Antibody substitutions against an actinomycete Aha1-like protein

The target is an Activator of Hsp90 ATPase homologue 1/2-like C-terminal domain-containing protein from Actinomycetes. Its site combines a helical face, rich in glutamate but partly hydrophobic, with aromatic strand residues and neighboring loops.

Target sequence: MIMSVPEASQDRIEREIHIDAPIERVFRLVSEPGWFIGDGDPGKTTTTREGDVFVVEFPPYGRFPILPVKSDAPHHVSFRGGDDPARPLVEGTSTLVEFFLSERDGGTLLRVVESGFAAMYPSAERRASALEGNIEGWEMQLAFAKRDAEGGRGE

Starting antibody Fv: VH: EVQLVQSGAEVKKPGSSVKVSCKASGGSSLNLMISWVRQAPGQGLEWMGAIFSIFGVINYAQKFQGRVTITADESTSTAYMELSSLRSEDTAVYYCARNYYKYPILNYWGQGTLVTVSS VL: NFMLTQPHSVSESPGKTVTISCTRSSGNIRYHTVQWYQQRPGSAPTTVIYELLKQLSGVPDRFSGSIDSSSNSASLTISGLKTEDEADYYCQSYDNDTDEIIFGGGTKLTVL

Predicted starting complex, target first:
């Protein structure tokens, strides 16, 4: 009998990184709305607040609306992230981004889960591009969080 | 798995133009985020420009502004670089390379296209 | 644009450690990422390391990158040198003012 679940979800991304820093410091970093938009150069992006929504301008790639959803310090914080500031940030027009933090080996295990790609990108081609791009993005953004929490850039 | 396959070697006369193609396969529409990099014999890498087709953006290195044209055809997943007013110093291997999504990192490279400019 | 300056060549014996420097001419290197590429003779370059993610998939642990703010430079360090490490190495950064990728001049590593 074959019992395999063959493939990674076309709806979600999950990544994690171990950060050698206290959980409270990591939480402060990842609770900033839109911290995960950018290329690691703080001068590349501009963030403005429009009501409850934070809009991160990241040229030439676009404007990225971010809506804080939940904050349960120091273990969990979440946001909805979209790609069009003119649209509401709900299922179908945004993904849900969740950060989970736990103490591990004298530091912090930071885990990101982004979900809702199937509803936001009904076209299989557009969805595959979004998943591929955001997987690459999380590899970099988690590394930036590690750099910054461990006393790197961003003083 | 992304693959970039470039058109074959060319021999050109000074004053003419060359158009090199770069066909991407094995991925998504992100494959048409293509930089062009050249390397003259015995010399280093020199970035010429990039197209980010999904965002409608084309950037040219200032040195090549006015001589280089970068285009893409999404229906065939092919990027093109055309260099005009060729000179002997344009003799080089021309590479296409895929940009990492939203980062200035070239994570997949074509095999290179030798362009020889001689009279 | 800024420039990235590398030594033209470095050499070292198998098993030893070598460091290849990459000095940025203007702007504080600590606010920018630096990438490294390896190019073996007759081949296209390959990405070796992101500054922040020591290694890409399949790259040996003995390759590492670092930043020195006081000299405004990045370094690629290769320990336990092997003959297959003989190649040209290029650093690369991004000019946010002009939206251009900038390469260093390249360093030829010879393993004696």
């Amino acid at each position: 009998m074959i019992m395999s679940v063959p493939e990674a979800s076309q709806d979600r991304i999950e990544r994690e990184i171990h950060i050698d820093a206290p959980i409270e410091r990591v939480f402060r970093l990842v609770s900033e709305p839109g911290w995960f938009i950018g290329d690691g150069d703080p001068g590349k992006t501009t963030t403005t607040r429009e009501g409850d929504v934070f809009v991160v301008e990241f040229p030439p790639y676009g404007r990225f609306p971010i809506l804080p959803v939940k904050s349960d310090a120091p273990h969990h914080v979440s946001f909805r992230g979209g790609d069009d500031p003119a649209r509401p940030l709900v299922e179908g027009t945004s993904t849900l981004v969740e950060f989970f933090l736990s103490e591990r080996d004298g530091g912090t295990l930071l885990r990101v889960v982004e979900s809702g790609f199937a509803a936001m990108y009904p076209s299989a081609e557009r969805r595959a591009s979004a998943l591929e791009g955001n997987i690459e993005g999380w590899e970099m953004q988690l590394a930036f969080a590690k750099r910054d929490a461990e006393g790197g850039r961003g003083e | 798995e992304v693959q970039l396959v470039q058109s074959g070697a060319e021999v050109k006369k000074p004053g003419s133009s060359v158009k090199v193609s770069c066909k991407a396969s094995g991925g998504s529409s992100l494959n048409l985020m293509i930089s062009w990099v050249r390397q003259a014999p015995g010399q280093g890498l020199e970035w010429m420009g990039a197209i980010f087709s999904i965002f409608g953006v084309i950037n040219y290195a200032q040195k090549f502004q006015g001589r280089v044209t970068i285009t893409a055809d999404e229906s065939t997943s092919t990027a093109y670089m055309e260099l005009s007013s060729l000179r002997s110093e344009d003799t080089a291997v021309y590479y296409c390379a895929r940009n990492y999504y939203k980062y200035p990192i070239l994570n997949y490279w074509g095999q290179g296209t030798l362009v020889t400019v001689s009279s | 644009n800024f420039m990235l300056t590398q030594p033209h060549s470095v050499s070292e014996s198998p098993g030893k450690t070598v460091t290849i420097s990459c000095t940025r001419s203007s702007g504080n290197i600590r606010y920018h990422t630096v990438q490294w590429y390896q190019q073996r003779p007759g081949s296209a370059p390959t990405t070796v390391i992101y500054e922040l993610l020591k290694q890409l998939s399949g790259v040996p642990d003995r390759f590492s990158g670092s930043i020195d703010s006081s000299s405004n430079s990045a370094s690629l360090t290769i320990s336990g040198l092997k003959t297959e490490d003989e190649a040209d190495y290029y650093c690369q950064s991004y000019d946010n003012d002009t939206d251009e990728i900038i390469f260093g001049g390249g360093t030829k590593l010879t393993v004696l």

All structures and binding outcomes here are computer predictions, not measurements. Numbering runs sequentially along each chain and follows no antibody scheme. Binder residues are marked heavy or light, and each step is compared with the parent sequence, the best design up to that point.

Is predicted binding to the target enhanced by the heavy Y100K/light D99Y variant?

Yes, enhanced, and it becomes the parent sequence. In CDR-H3, heavy Y100 lay against target E136 and M140 and hydrogen-bonded to E139, whereas lysine keeps only the M140 contact. In CDR-L3, light D99Y trades a salt bridge to target K44 for packing against P59. The binder also shifts, bringing light L53 onto target F144 and R147 and taking heavy I105 off M140. Aromatic rings sit well on proline, which may outweigh the losses, but neither substitution is tested alone.

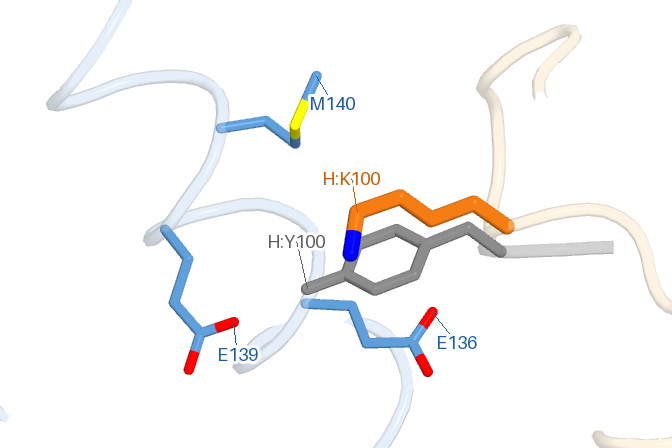
Heavy Y100K beside target E136, E139 and M140, with the old side chain gray, the new one orange and target residues blue. Throughout, dashed lines are the polar contacts of just the one model drawn; the text follows the consensus of the predictions, so the two can differ.

Should I expect heavy K100Y/light I29Q to leave binding intact, or change it?

Expect a change for the better, so both are carried forward. The restored heavy Y100 regains its contact with target E136 and its hydrogen bond to E139. Light I29, in CDR-L1, only grazed target R153, and glutamine finds no lasting partner, though nearby light Y31 settles onto target D41 and P42. The returning tyrosine is the simpler explanation, but the glutamine could help indirectly.

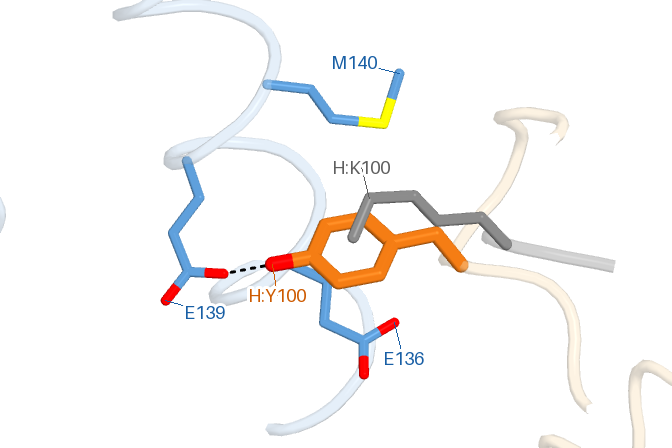
Heavy K100Y beside target E136, E139 and M140.

What would you expect heavy S28F/light Y31F to do to the strength of binding, if anything?

Probably weaken it, so the parent sequence stays. Heavy S28, in CDR-H1, touched target S129 and made a backbone hydrogen bond with E132; phenylalanine instead lies against the acidic E132 and E136. Without its hydroxyl, light residue 31 loses its hold on target D41, P42 and R153, and the hydrogen bond from light N96 to D41 also goes. Either substitution could be costly, since each puts a nonpolar ring in polar surroundings.

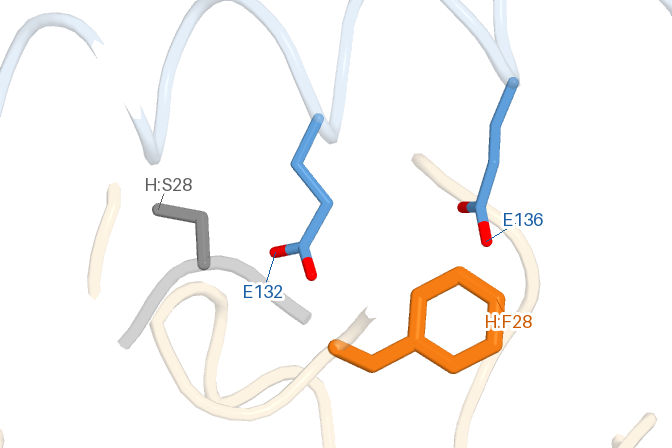
Heavy S28F near target E132 and E136, with the old binder laid onto the new pose.

In your opinion, does heavy K102P/light N96S push affinity up or down?

Down, and by a lot in the prediction, so neither is kept. Heavy residue 102 moves from target Y61 to F58, while its neighbor heavy Y101 leaves G133 and E136 for Y61, losing a backbone hydrogen bond. Proline restricts the backbone and may distort CDR-H3. Meanwhile, light N96 had hydrogen-bonded to target D39 and D41, and the shorter serine merely brushes that loop.

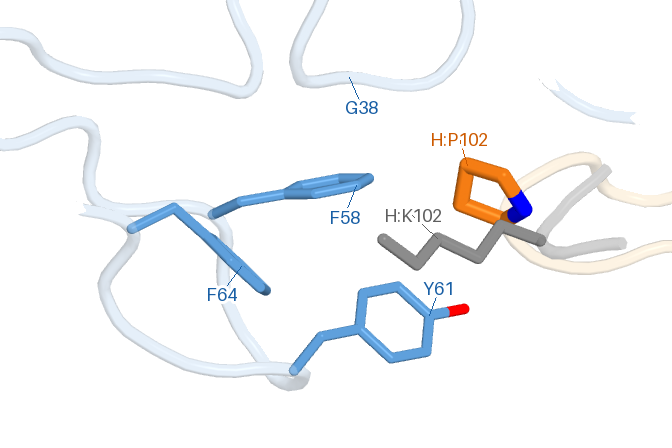
Heavy K102P with target G38, F58, Y61 and F64.

Does light R30E enhance modelled binding?

No, it is essentially unaltered, and arginine stays. This CDR-L1 residue skims target R147 and G152 before the substitution and R153 afterward. Reversing its charge probably matters little because it sits at the rim of the interface.

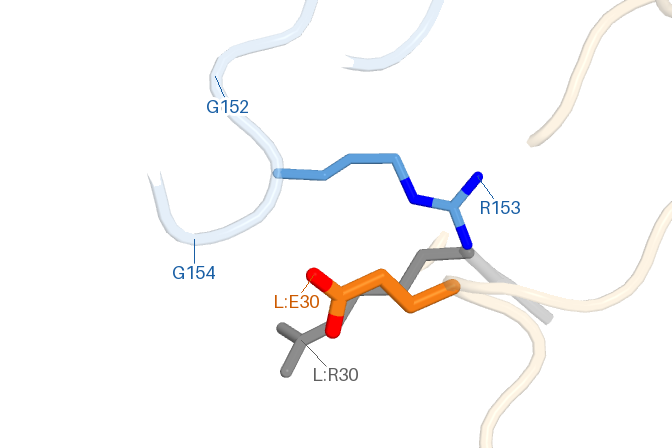
Light R30E near target G152, R153 and G154.

Should I expect binding to stay as it is with heavy Y101L/heavy Y103R, or to change?

It is predicted to change greatly for the worse, and the pair is dropped. Heavy Y101 rested on target G133 and E136, and heavy Y103 on D39, M140 and F144. The variant cannot be placed reliably on the target, so its contacts are unknown. Removing both rings plausibly strips CDR-H3 of its fit to the helix, though the blame cannot be divided.

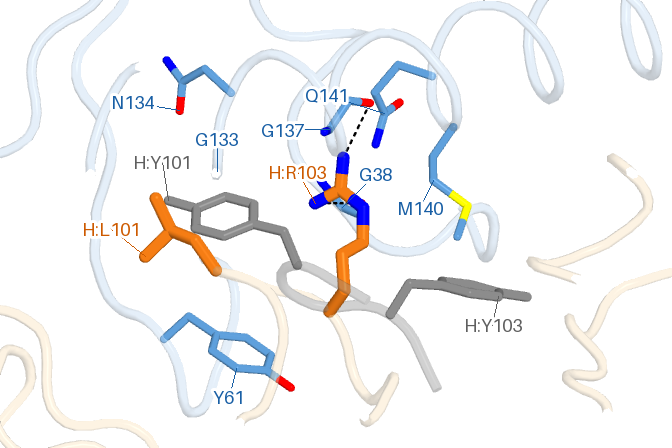
Heavy Y101L/heavy Y103R with target residues including Y61, G133, G137, M140 and Q141.

What, if anything, would light L52V/light L56Y do to binding strength?

Probably nothing, according to the prediction, and the parent sequence stands. In CDR-L2, light L52 leaned on target A143, F144 and R147, and light L56 on E139. Neither replacement keeps a stable contact, which suggests that this packing contributes little.

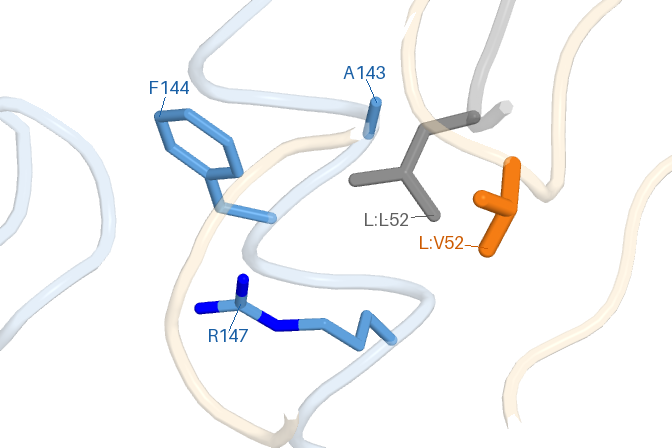
Light L52V beside target A143, F144 and R147.

Which way does heavy Y101R push the computed affinity?

Sharply down, so tyrosine is retained. Arginine still touches target G133 and adds a hydrogen bond to N134, but gives up the packing and backbone hydrogen bond with E136. Light Y31 also slips off target D41 and P42. This lone substitution shows that the position is sensitive: glycine leaves a flat patch on a helix, which a ring probably covers better than a flexible, charged chain.

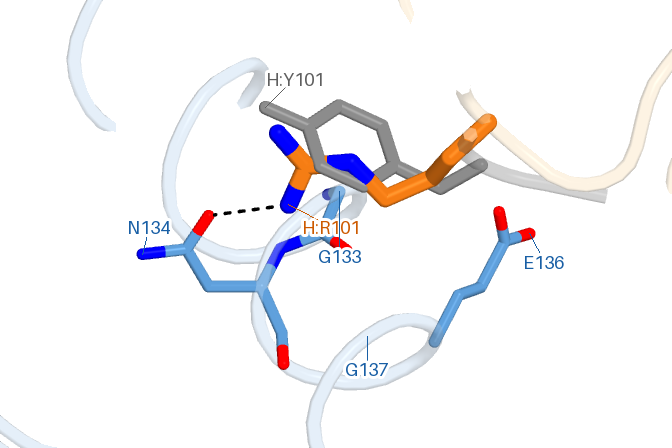
Heavy Y101R with target G133, N134, E136 and G137.

Is binding expected to be enhanced in the heavy Y103F/light Y99D variant?

No, diminished, and it is set aside. Phenylalanine at heavy 103 preserves the contacts with target D39, M140 and F144. Aspartate at light 99 recovers the salt bridge to target K44 but abandons P59 and P60. Together with the first step, this suggests that covering the prolines is worth more than the charge pair.

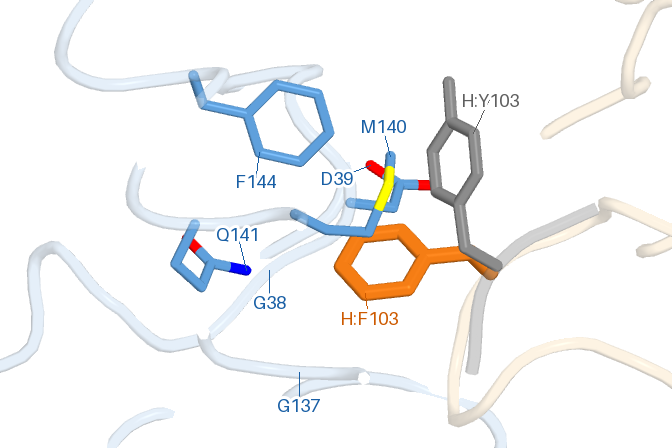
Heavy Y103F with target residues including D39, M140, Q141 and F144.

Would heavy Y103V leave predicted binding intact, or change it?

Leave it intact, and the parent sequence keeps its tyrosine. Valine loses target D39 but still meets M140 and F144. Target D41 gains a backbone hydrogen bond with light T33 while parting from light Y31 and N96. A smaller hydrophobic group seems sufficient here, which points further to light Y99D as the cost in the previous step.

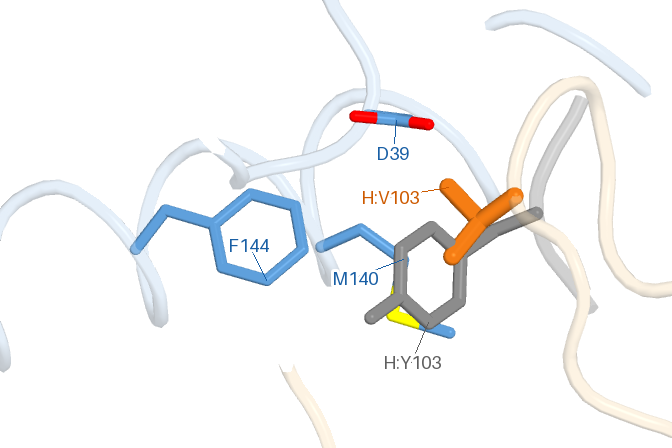
Heavy Y103V beside target D39, M140 and F144.

Kindly tell me, what would you expect heavy K102I to do to the strength of binding?

Probably strengthen it, and this becomes the parent sequence. Lysine lay against target Y61, while isoleucine engages F58 as well. Nearby, heavy F55 gains target F64 and heavy V57 gains Y61, although some packing elsewhere lapses, including heavy Y103 on target D39. The likely reason for the gain is that a branched hydrocarbon suits this aromatic patch without burying a charge.

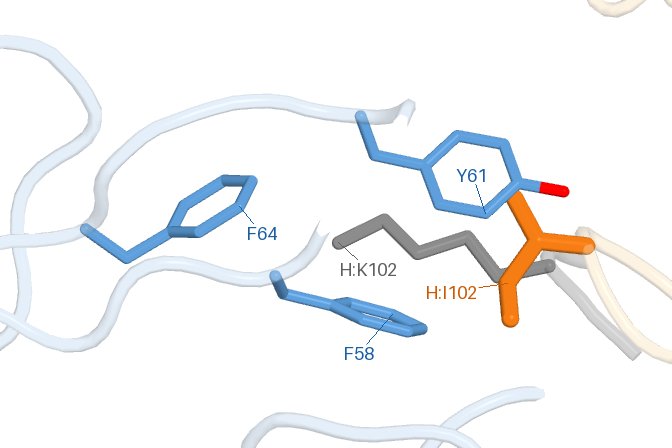
Heavy K102I beside target F58, Y61 and F64.

Would you say heavy R98S/light Y31L moves affinity up or down?

Far down, as modelled, and neither is adopted. Heavy R98 formed salt bridges with target E132 and E136, which serine cannot replace. Light Y31 nestled against target G40, D41, P42 and R153, with a backbone hydrogen bond to R147. No trustworthy arrangement emerges for the variant, so either loss, or both, may be responsible.

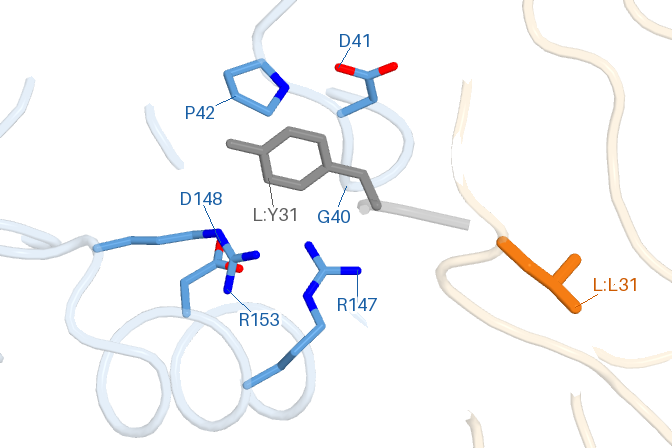
Light Y31L near target G40, D41, P42, R147 and R153, with the variant laid onto the parent's pose.

Is computed binding enhanced by heavy S29R/heavy I54N?

No, it is about the same, so the parent sequence remains. Heavy S29R turns a hydrogen bond with target E125 into a salt bridge. In CDR-H2, heavy I54N turns a glancing touch on target S129 into a hydrogen bond. Such polar pairings may only repay the cost of displacing water.

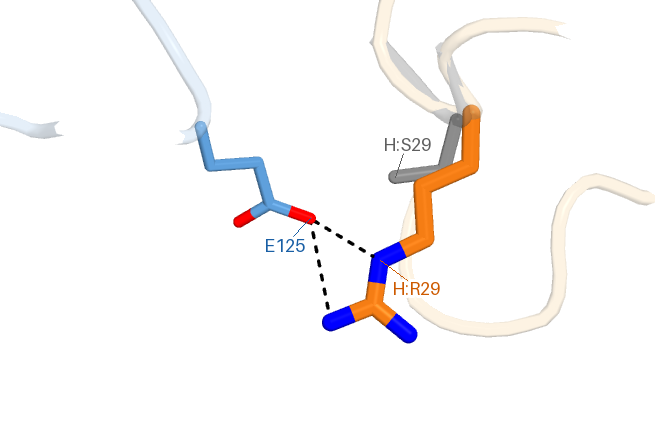
Heavy S29R beside target E125.

Should I expect heavy I102K/light N96S to preserve binding, or alter it?

Expect a large change for the worse; both are discarded. Lysine still reaches target F58 and Y61, but heavy F55 and V57 lose the aromatic contacts that came with isoleucine. Serine at light 96 hydrogen-bonds to target K44 in place of D39 and D41. Undoing heavy K102I presumably explains part of the drop, and its size suggests that serine adds to it.

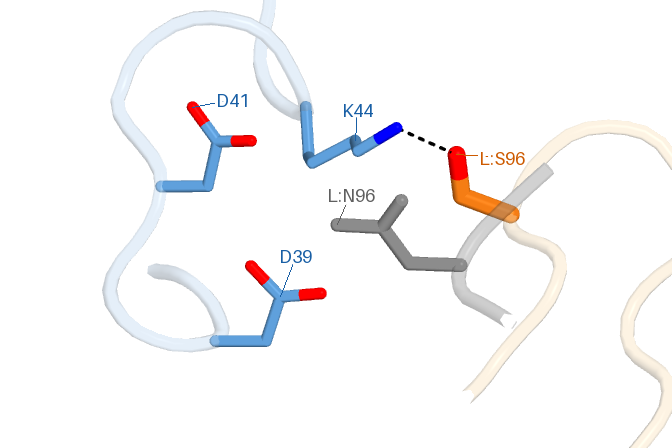
Light N96S beside target D39, D41 and K44.

What would you predict for binding strength with light Y31D/light N96D?

Probably a weakening, so the parent sequence holds. Aspartate at light 31 hardly reaches target D41, giving up the tyrosine's broad contact. At light 96, aspartate still lies against target K44 but places a negative charge near D39 and D41, where asparagine donated hydrogen bonds. Lost packing and repulsion are both plausible causes.

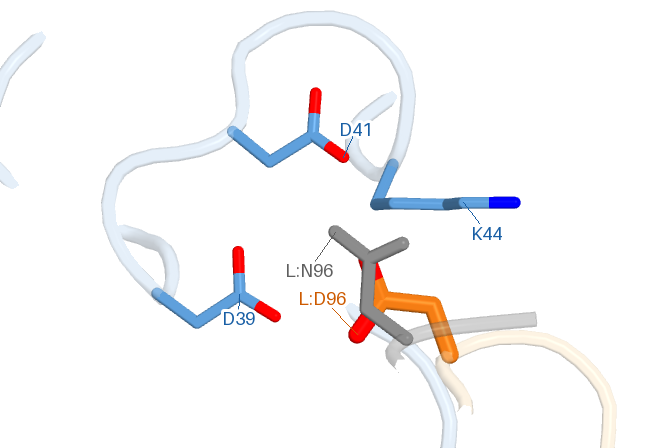
Light N96D beside target D39, D41 and K44.

Which design comes out best overall?

The one carrying heavy K102I/light I29Q/light D99Y, which is predicted to bind far better than the start.

Its sequence: VH: EVQLVQSGAEVKKPGSSVKVSCKASGGSSLNLMISWVRQAPGQGLEWMGAIFSIFGVINYAQKFQGRVTITADESTSTAYMELSSLRSEDTAVYYCARNYYIYPILNYWGQGTLVTVSS VL: NFMLTQPHSVSESPGKTVTISCTRSSGNQRYHTVQWYQQRPGSAPTTVIYELLKQLSGVPDRFSGSIDSSSNSASLTISGLKTEDEADYYCQSYDNDTYEIIFGGGTKLTVL

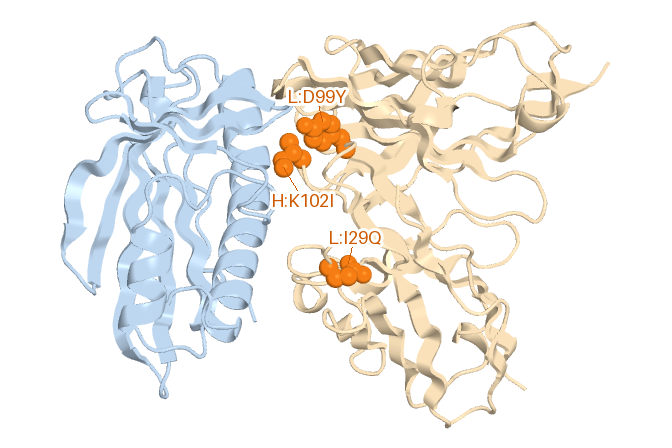
The final complex, with the target pale blue, the binder pale orange and side chains that differ from the start as orange spheres.

What does this target want from a binder?

Along the target's helix, the predictions favor tyrosine at heavy 101 and, on evidence from paired substitutions, tyrosine at heavy 100 and arginine at heavy 98 facing E132 and E136. Heavy 103 accepts tyrosine or valine against target M140 and F144. At the target's aromatic patch, they favor hydrophobic isoleucine at heavy 102, and probably tyrosine at light 99 over P59 and P60. The acidic loop around target D39 and D41 appears to prefer light Y31 and a neutral hydrogen-bond donor, light N96.

The variants to avoid carry arginine at heavy 101, proline or lysine at heavy 102, serine or aspartate at light 96, or a replacement for light Y31, though several of these appear only in pairs. The substitutions tried at heavy 29 and 54 and light 30, 52 and 56 make little predicted difference.